# A minibinder for bacterial thioredoxin, mutation by mutation

The binder covers a surface of bacterial thioredoxin that takes in the active-site tryptophan and the start of the following helix, several neighbouring loops, and a strand with lysines on and beside it.

Target sequence: MAVTNVTDADFANETNEGLVLADLGAPWCGPCKMIAPVLEELDAEMSGKAKIVKLDVDQNPETAQEYGVMSIPTLLFFKDGELVDKKVGFKSREELAETLNQHQ

Starting binder, 71 residues: QEKKYKLEDNNKEYFALLYPYKKGQYRFDVYDKNGKPLFSILLPPGKIIENETMTVEIDGKDVTFTIKEIN

Co-folded model of the target and the binder:
């Protein structure tokens, strides 16, 4: 299953329940492209434990502004709608999985 | 030719390449000293880059880079 694209219109609804990792990035961004296959693997690994979504900041500037995102990729971690962690740049699958497990 | 910049934070050095982004805005594509791409910084409109500092939140912490054009 592919990581789900979200928009400014549905971001809050898609991050409001459970453990959610949101990848804010852009298609031109090198490290954003590098992390995409990592997130697809993580999505499969964390099925039933966490949800992974992605948002294009060029098409969805309101969410980027709301969370003060100036650098991409930015990975926002939510637990039941509360932002509990924030990471910038490429991260390994192992580090992301560890971060998600810490916030279960 | 793209312009190259050195970014420095607490004795760690990075380089960045400056590219157009939107409507008179630019971005830095930032690399470590070995050329590994790390992240991109979206610069505010009208930002003057040389001889300035820039503060960016990275991994929950504010990181302040000093910026110097090279070449």
């Amino acid at each position: 299953m592919a990581v789900t694209n979200v928009t400014d219109a549905d971001f809050a609804n898609e991050t409001n329940e459970g453990l959610v990792l949101a990848d804010l990035g852009a298609p031109w961004c090198g490290p954003c492209k590098m992390i995409a296959p990592v997130l697809e693997e993580l999505d499969a690994e964390m099925s039933g434990k966490a949800k992974i979504v992605k948002l294009d900041v060029d098409q969805n500037p309101e969410t980027a502004q709301e969370y003060g995102v100036m650098s991409i990729p930015t990975l926002l971690f939510f637990k039941d709608g509360e932002l509990v962690d924030k990471k910038v740049g490429f991260k390994s699958r192992e580090e992301l999985a560890e971060t998600l497990n810490q916030h279960q | 030719q793209e312009k190259k910049y050195k970014l420095e934070d607490n004795n760690k050095e990075y380089f960045a390449l400056l590219y157009p982004y939107k409507k008179g805005q630019y971005r830095f594509d930032v690399y470590d000293k070995n050329g590994k791409p790390l992240f991109s910084i979206l610069l505010p409109p009208g930002k003057i880059i040389e001889n300035e500092t820039m503060t960016v939140e990275i991994d929950g912490k504010d990181v302040t880079f000093t910026i110097k054009e090279i070449n």

At the outset, the binder's fourth strand lies along this surface. Its Leu38, Ser40 and Leu42 form backbone hydrogen bonds with target Phe90, Ile72 and Met70, respectively. Binder Tyr21 and Arg27 rest against target Trp28, while binder Glu57 and Asp59 form salt bridges with target Lys86 and Lys91.

All structures and effects on binding here are a model's predictions, plausible perhaps, but not measured. Each mutant is made from the baseline, the best binder so far, and compared with it.

## 1. p.Phe39Gly + p.Ser40Gln

What happens when the fourth strand loses an aromatic ring and gains a longer polar side chain next door?

Result: The mutant is predicted to bind far worse. In the baseline, Phe39 lies against target Val88 and Ser40 against target Trp28; afterwards, the model cannot place the binder reliably. Glycine may loosen the strand, or glutamine may fit poorly, but the two effects cannot be separated.

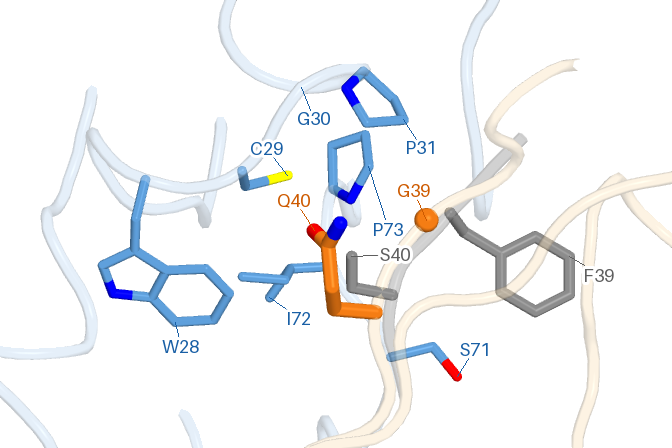
The site of p.Phe39Gly + p.Ser40Gln, with old side chains gray, new ones orange and target residues, including Trp28, Pro31 and Ile72, blue. Only one of the repeated predictions is pictured each time, with dashes for its possible hydrogen bonds; the text goes by what most predictions agree on, which may be fewer bonds.

## 2. p.Phe39Glu

How does the binder fare if that phenylalanine alone becomes an acid?

Result: It underperforms in silico. The ring that touches target Val88 is gone, and the binding geometry becomes uncertain. A carboxylate is plausibly costly to shield from water beside this nonpolar patch.

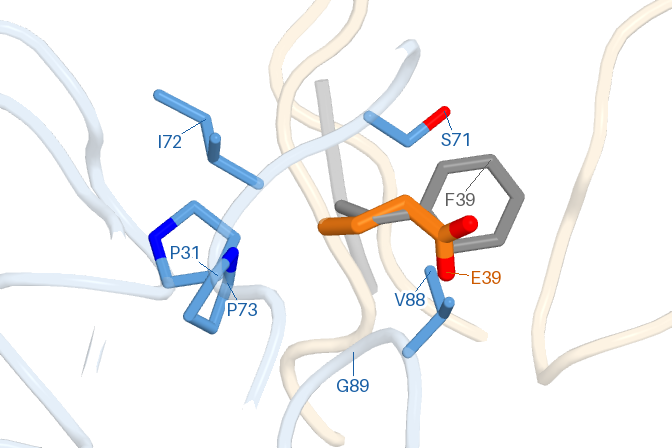
Binder p.Phe39Glu near target Pro31, Ile72 and Val88.

## 3. p.Ser40Val

What about valine for serine in the middle of the strand?

Result: This mutant is predicted to bind better and becomes the baseline. Serine's packing is limited to target Trp28, whereas valine also reaches Cys29, Pro31 and Ile72 and keeps the backbone bond to Ile72. Binder Leu42 gains contact with target Ile72 too. Valine favors strands, and its branched hydrocarbon seems to fill a nonpolar hollow by the active site.

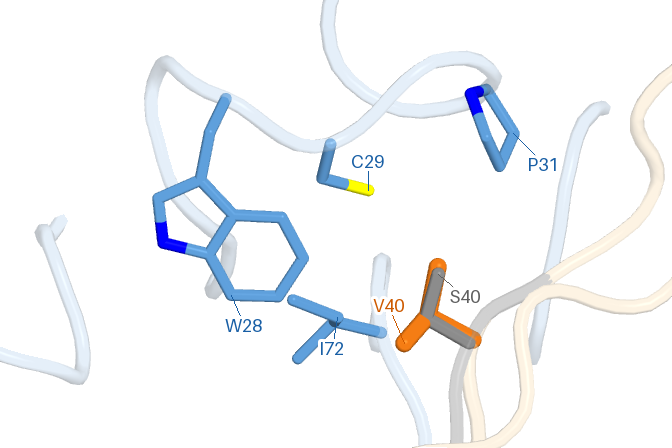
Binder p.Ser40Val among target Trp28, Cys29, Pro31 and Ile72.

## 4. p.Val40Leu + p.Leu42Arg

Suppose that valine grows to leucine, and a nearby leucine becomes arginine?

Result: The pair scores below the baseline. Leu40 keeps its backbone bond to target Ile72 but stops packing against it. Arg42 gives up target Trp28 and Ile72 for Val57 and hydrogen bonds to the backbone of Val69 and Met70. The new polar bonds apparently do not repay the lost nonpolar contact, though either mutation could be responsible.

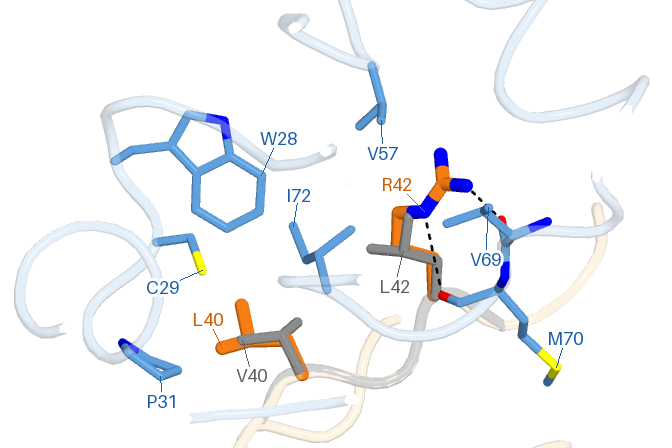
Binder p.Val40Leu + p.Leu42Arg with target Trp28, Val57, Met70 and Ile72.

## 5. p.Asp59Glu

Does the length of this loop's acidic side chain matter?

Result: The mutation is predicted to be harmless but no gain, so Asp59 stays. Glutamate preserves the salt bridge to target Lys91 and the hydrogen bond to the Val88 backbone. It adds packing against Val88, while binder Glu57 loses its packing against target Lys86. Either acid seems able to serve here.

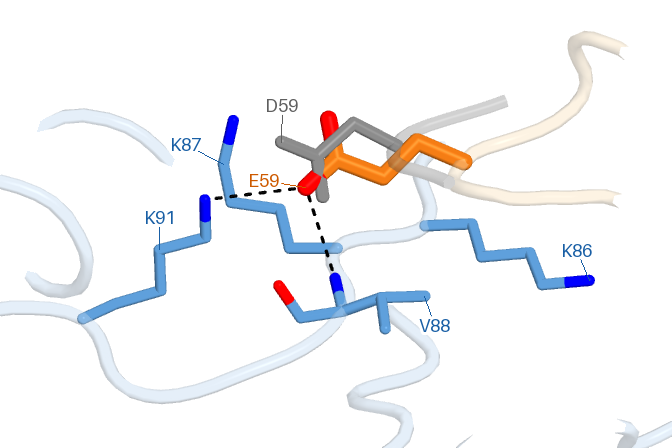
Binder p.Asp59Glu beside target Lys87, Val88 and Lys91.

## 6. p.Lys47Glu + p.Glu69Arg

What follows from reversing two charges, one in a loop and one in the sixth strand?

Result: The mutant outperforms the baseline in silico, and both mutations are carried forward. Neither position makes lasting contact with the target before or after, so the contacts do not explain the gain.

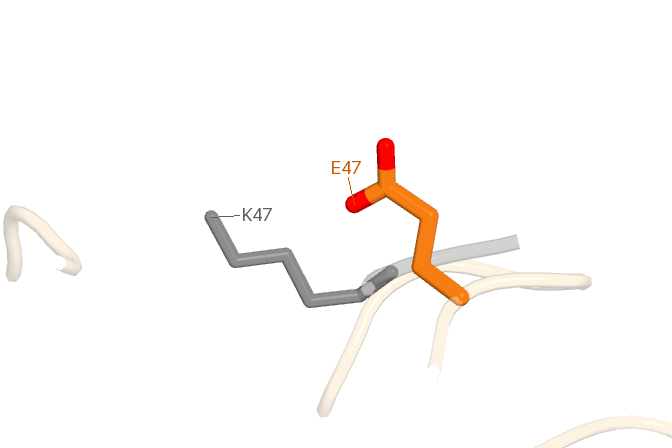
Binder p.Lys47Glu, with no target residue close enough to draw.

## 7. p.Thr55Tyr + p.Asp59Gln

What if the fifth strand takes a tyrosine and the loop acid becomes an amide?

Result: By the model, this mutant is far less likely to bind. Position 55 only grazes target Met70 with either side chain. Gln59 rests against target Lys87 but loses the Lys91 salt bridge and the bond to the Val88 backbone, making it the likelier cause.

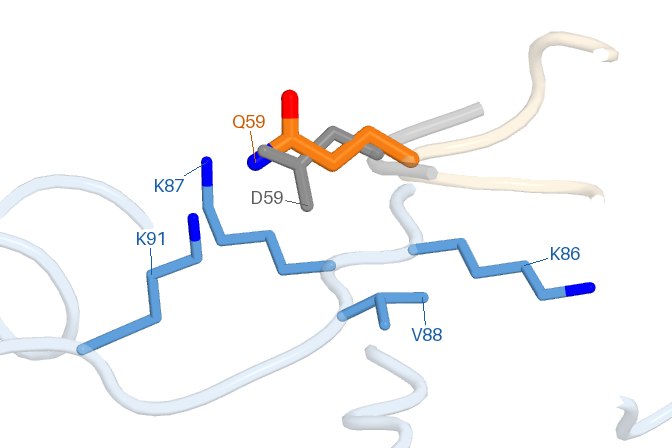
Binder p.Asp59Gln with target Lys87, Val88 and Lys91.

## 8. p.Pro37Ala + p.Ile41Ser

How do smaller side chains fare in the fourth strand and the loop before it?

Result: Together they are predicted to be harmful. Pro37 touches target Pro31 and Met34, while alanine reaches only Pro31. Ser41 gains a hydrogen bond to target Ser71, but binder Val40 and Leu42 stop packing against target Ile72, and binder Asp59 comes close to the like-charged target Glu95. These costs may outweigh the new bond.

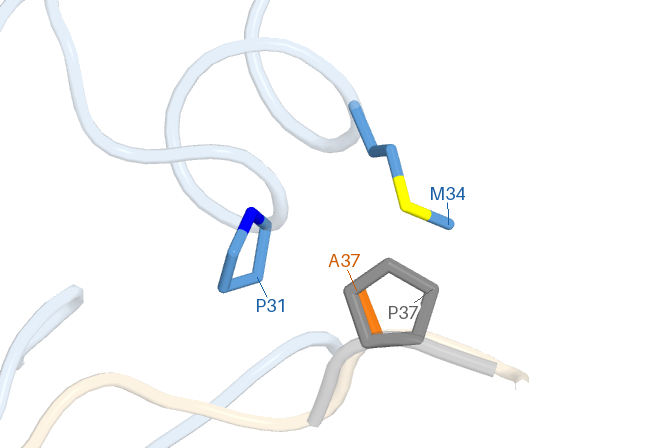
Binder p.Pro37Ala beside target Pro31 and Met34.

## 9. p.Phe39Ser + p.Glu57Asp

What of serine at position 39, together with a shorter acid in the fifth strand?

Result: The mutant scores about level with the baseline and is not kept. Ser39 loses the contact with target Val88 and only brushes Pro31, Ile72 and Gly89. Asp57 retains the salt bridge to target Lys86, and binder Lys36 picks up target Met34. The ring thus looks dispensable in this background, hinting that glutamate's earlier trouble lies in its charge.

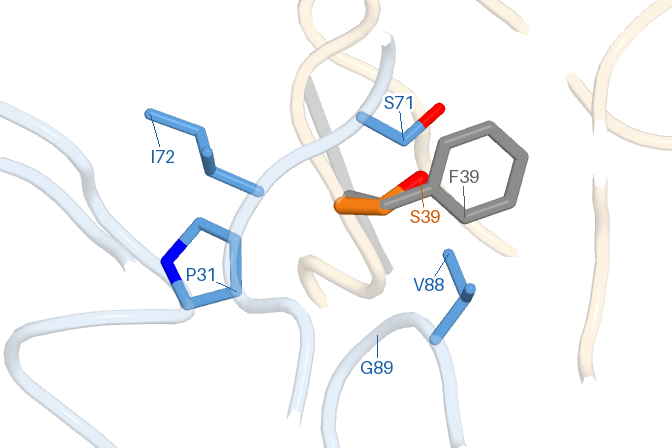
Binder p.Phe39Ser near target Pro31, Ile72, Val88 and Gly89.

## 10. p.Ile41Leu

Does moving a side-chain branch in the fourth strand make a difference?

Result: Predicted binding is about the same, and Ile41 stays. Both isomers only skim target Met70 and Ser71, which may be why their shape matters little. Binder Leu42 gains contact with target Met70 without evident benefit.

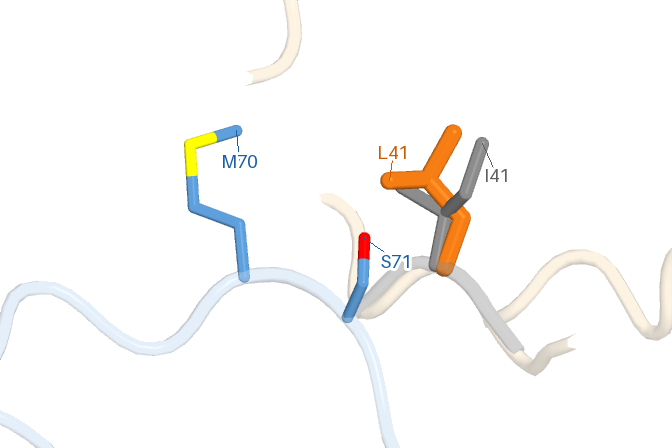
Binder p.Ile41Leu beside target Met70 and Ser71.

## 11. p.Leu38Ile + p.Gly46Asp

And the opposite isomer swap at position 38, with an acid replacing a loop glycine?

Result: The pair is predicted to be harmless, and the baseline is unchanged. Position 38 bonds to target Phe90 through its backbone, which isoleucine does as well. Position 46 has no persistent target contact in either form.

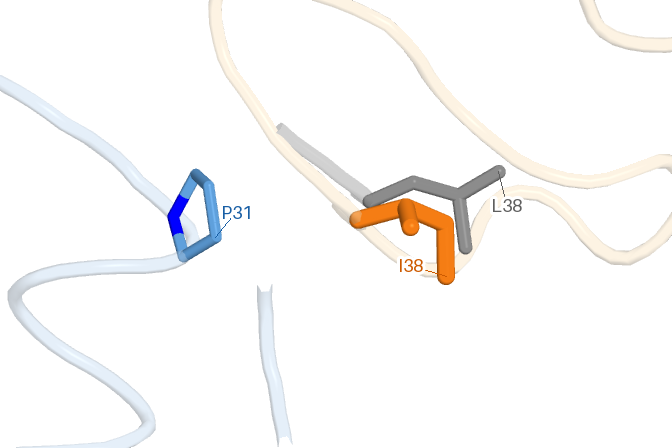
Binder p.Leu38Ile near target Pro31.

## 12. p.Lys22Glu + p.Val40Gln

What happens with a reversed charge in the second strand and an amide at position 40?

Result: The mutant scores far below the baseline. Beforehand, Val40 nestles against target Trp28, Pro31 and Ile72, and Lys22 just reaches target Asp58; afterwards, no dependable arrangement emerges. Glutamine probably suits the nonpolar hollow poorly, and Glu22 may also repel target Asp58.

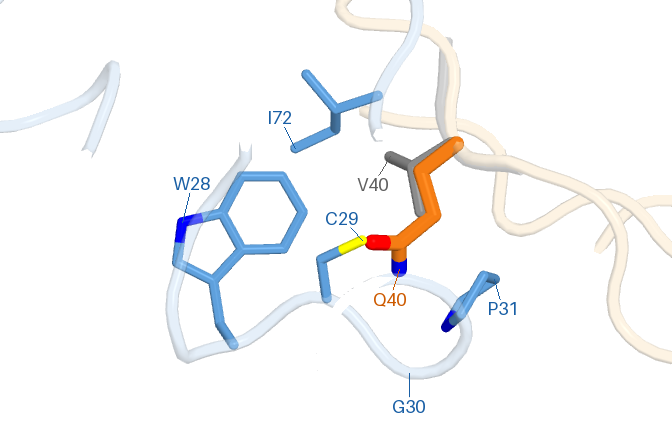
Binder p.Val40Gln with target Trp28, Pro31 and Ile72.

## 13. p.Pro37Trp + p.Val40Met

How does the binder respond to larger nonpolar side chains at these loop and strand positions?

Result: It is predicted to bind far worse. Trp37 touches target Gly30 and Pro31 but loses Met34. Met40 lies against target Trp28 and Cys29, without valine's packing against Pro31 and Ile72. The backbone bond from binder Leu38 to target Phe90 also disappears, suggesting that the added bulk lifts that end of the strand.

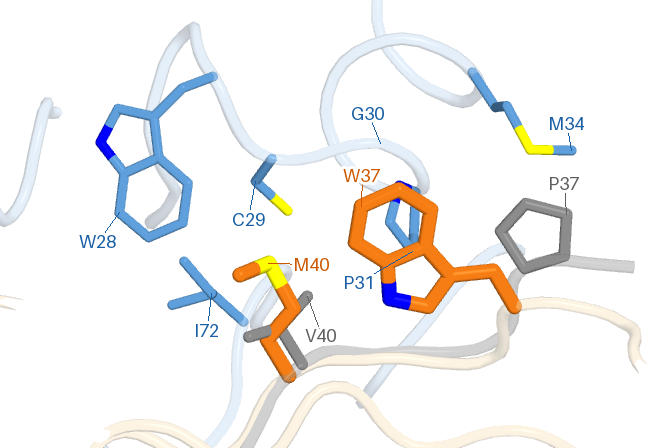
Binder p.Pro37Trp + p.Val40Met with target Trp28, Pro31, Met34 and Ile72.

## 14. p.Lys22Arg + p.Leu38Phe

What do arginine in the second strand and phenylalanine in the fourth bring?

Result: The mutant underperforms in silico. Arg22 turns a marginal contact with target Asp58 into a salt bridge, and Phe38 adds contact with target Gly89 while keeping the backbone bond to Phe90. These apparent gains leave the decline unexplained.

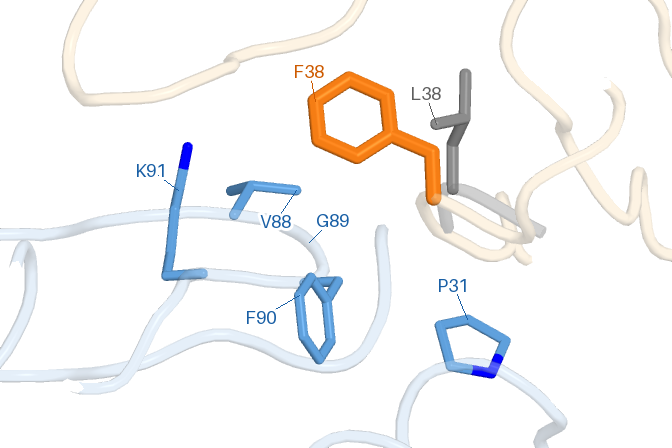
Binder p.Leu38Phe near target Pro31, Gly89 and Phe90.

## 15. p.Val40Leu + p.Asp59Leu

Suppose leucine replaces both the strand valine and the loop acid?

Result: The combination is predicted to be very harmful. Leu40 keeps valine's contacts and adds target Cys29, but binder Leu42 loses target Trp28, perhaps through crowding. Leu59 lies along target Lys86, Lys87 and Val88, yet cannot form aspartate's hydrogen bond or its salt bridge to Lys91. Both mutations may contribute.

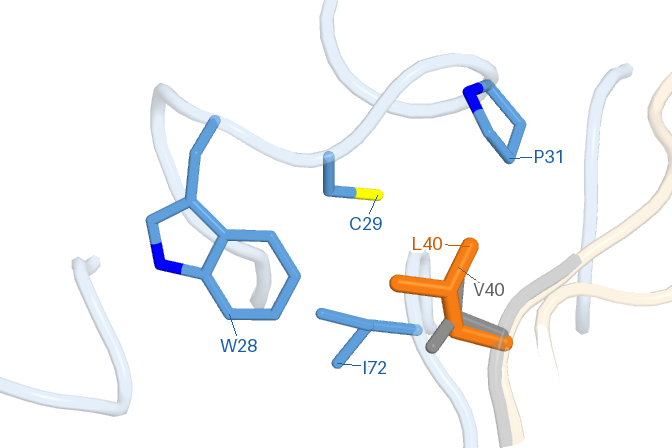
Binder p.Val40Leu among target Trp28, Cys29, Pro31 and Ile72.

## 16. p.Tyr19Lys + p.Met54Leu

What comes of lysine for tyrosine in the second strand and leucine for methionine in the fifth?

Result: The pair is predicted to be helpful, and this mutant becomes the baseline. Neither position engages the target consistently, before or after. Binder Lys36 gains contact with target Met34, but that also occurs in mutants 9 and 11 without benefit, so the cause remains unclear.

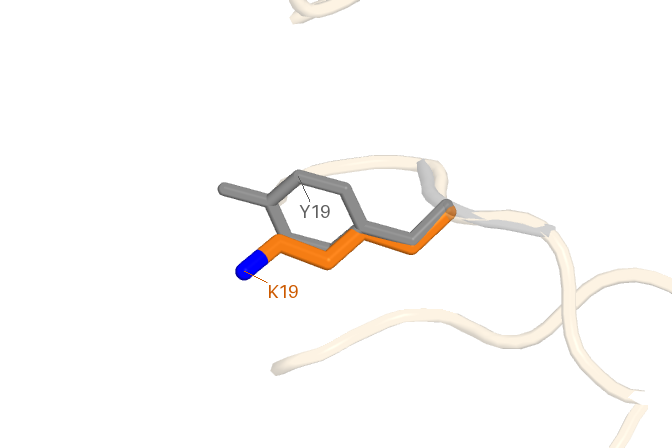
Binder p.Tyr19Lys, with no target residue near enough to show.

## 17. p.Lys22Ser + p.Val40Ala

What if strand positions 22 and 40 both shrink?

Result: The mutant is far less likely to bind, by the model. Ser22, like lysine, hardly meets target Asp58. Ala40 keeps target Trp28 and Ile72 but loses Cys29 and Pro31. Binder Tyr21 also loses its hydrogen bond to target Asp58, and binder Lys36 and Pro37 part from target Met34. Alanine may underfill the hollow and let the binder shift.

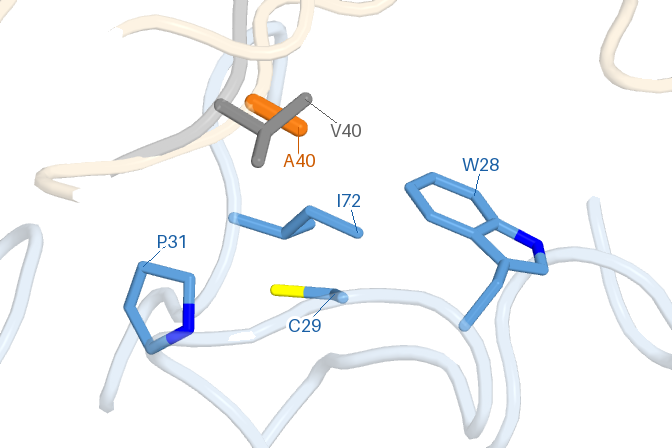
Binder p.Val40Ala with target Trp28, Cys29, Pro31 and Ile72.

## 18. p.Lys36Phe

Does an aromatic ring in the loop before the fourth strand change anything?

Result: The mutant performs much like the baseline in silico and is not kept. Phenylalanine retains lysine's contact with target Met34 and adds Phe90. Extra nonpolar contact at this spot seems to be worth little.

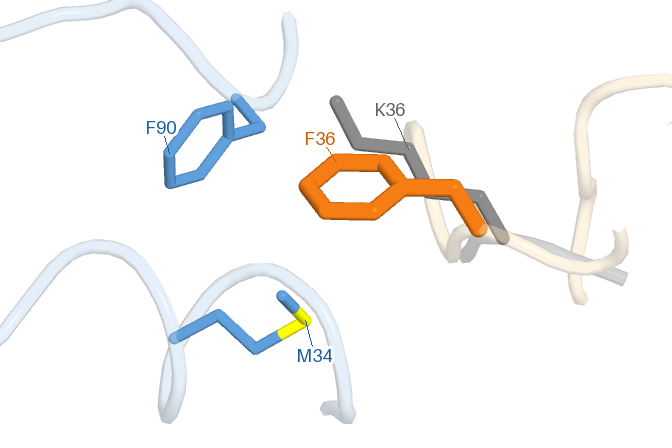
Binder p.Lys36Phe beside target Met34 and Phe90.

## 19. p.Val56Leu + p.Asp59Arg

What happens when a fifth-strand valine grows and the loop acid becomes a base?

Result: This mutant is predicted to bind far worse. Leu56 settles against target Met70, which valine only brushes. Arg59 gains a salt bridge to target Glu95 and a backbone bond to Lys86, but loses aspartate's bonds to Val88 and Lys91. It also brings positive charge close to target Lys87 and Lys91, a likely source of repulsion.

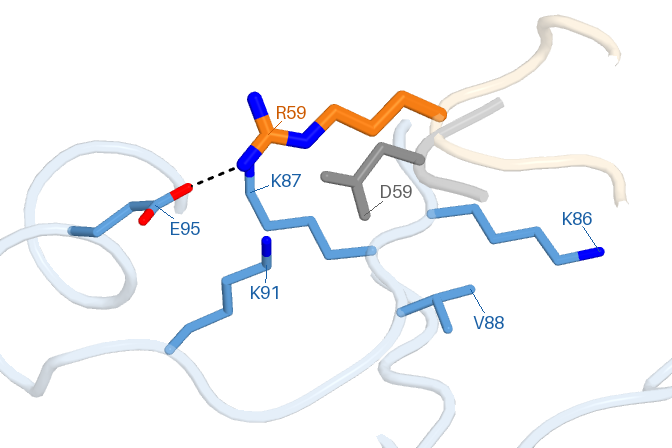
Binder p.Asp59Arg among target Lys86, Lys87, Lys91 and Glu95.

## The final design

The best design is mutant 16, which carries p.Tyr19Lys + p.Ser40Val + p.Lys47Glu + p.Met54Leu + p.Glu69Arg. It is predicted to bind far better than the starting binder, and its interface is modelled with confidence.

Final sequence: QEKKYKLEDNNKEYFALLKPYKKGQYRFDVYDKNGKPLFVILLPPGEIIENETLTVEIDGKDVTFTIKRIN

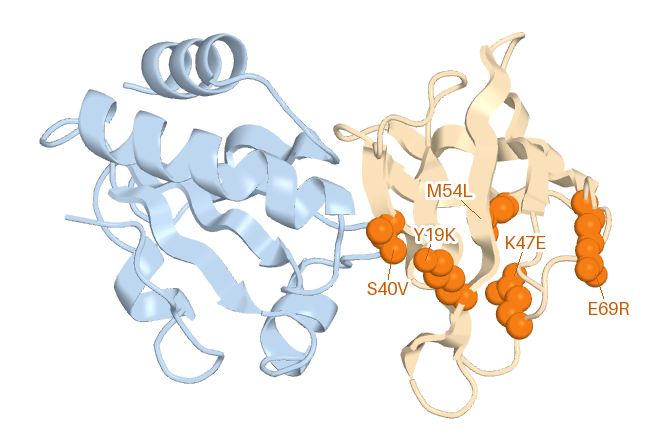
The whole final complex, with the target pale blue, the binder pale orange and side chains that differ from the start as orange spheres.

## What this target wants from a binder

The predictions favor a strand whose backbone, at binder positions 38, 40 and 42, bonds to target Phe90, Ile72 and Met70. Around it, binder Tyr21, Arg27 and Leu42 cover target Trp28, and binder Pro37 meets target Pro31 and Met34. Every mutant that replaces Pro37 or Leu42 scores lower, although each carries another mutation.

The clearest preference is for compact, nonpolar valine at binder position 40, the only improvement traced to a single mutation. Alanine, leucine, methionine and glutamine appear there only in double mutants that underperform, so they are suspect without being individually to blame.

The predictions also favor acids opposite the target's lysines: aspartate or glutamate at binder position 57 for target Lys86, and at 59 for target Lys91. All the double mutants with a neutral or positive residue at 59 score far lower. An acid at binder position 39, however, is best avoided.

Binder position 36 accepts a ring, and 38 and 41 accept isomer swaps, without predicted gain. Positions away from the target can help, for reasons the contacts do not reveal. At the interface itself, the predictions favor a closely fitting valine, intact backbone bonds and matched charges over added bulk.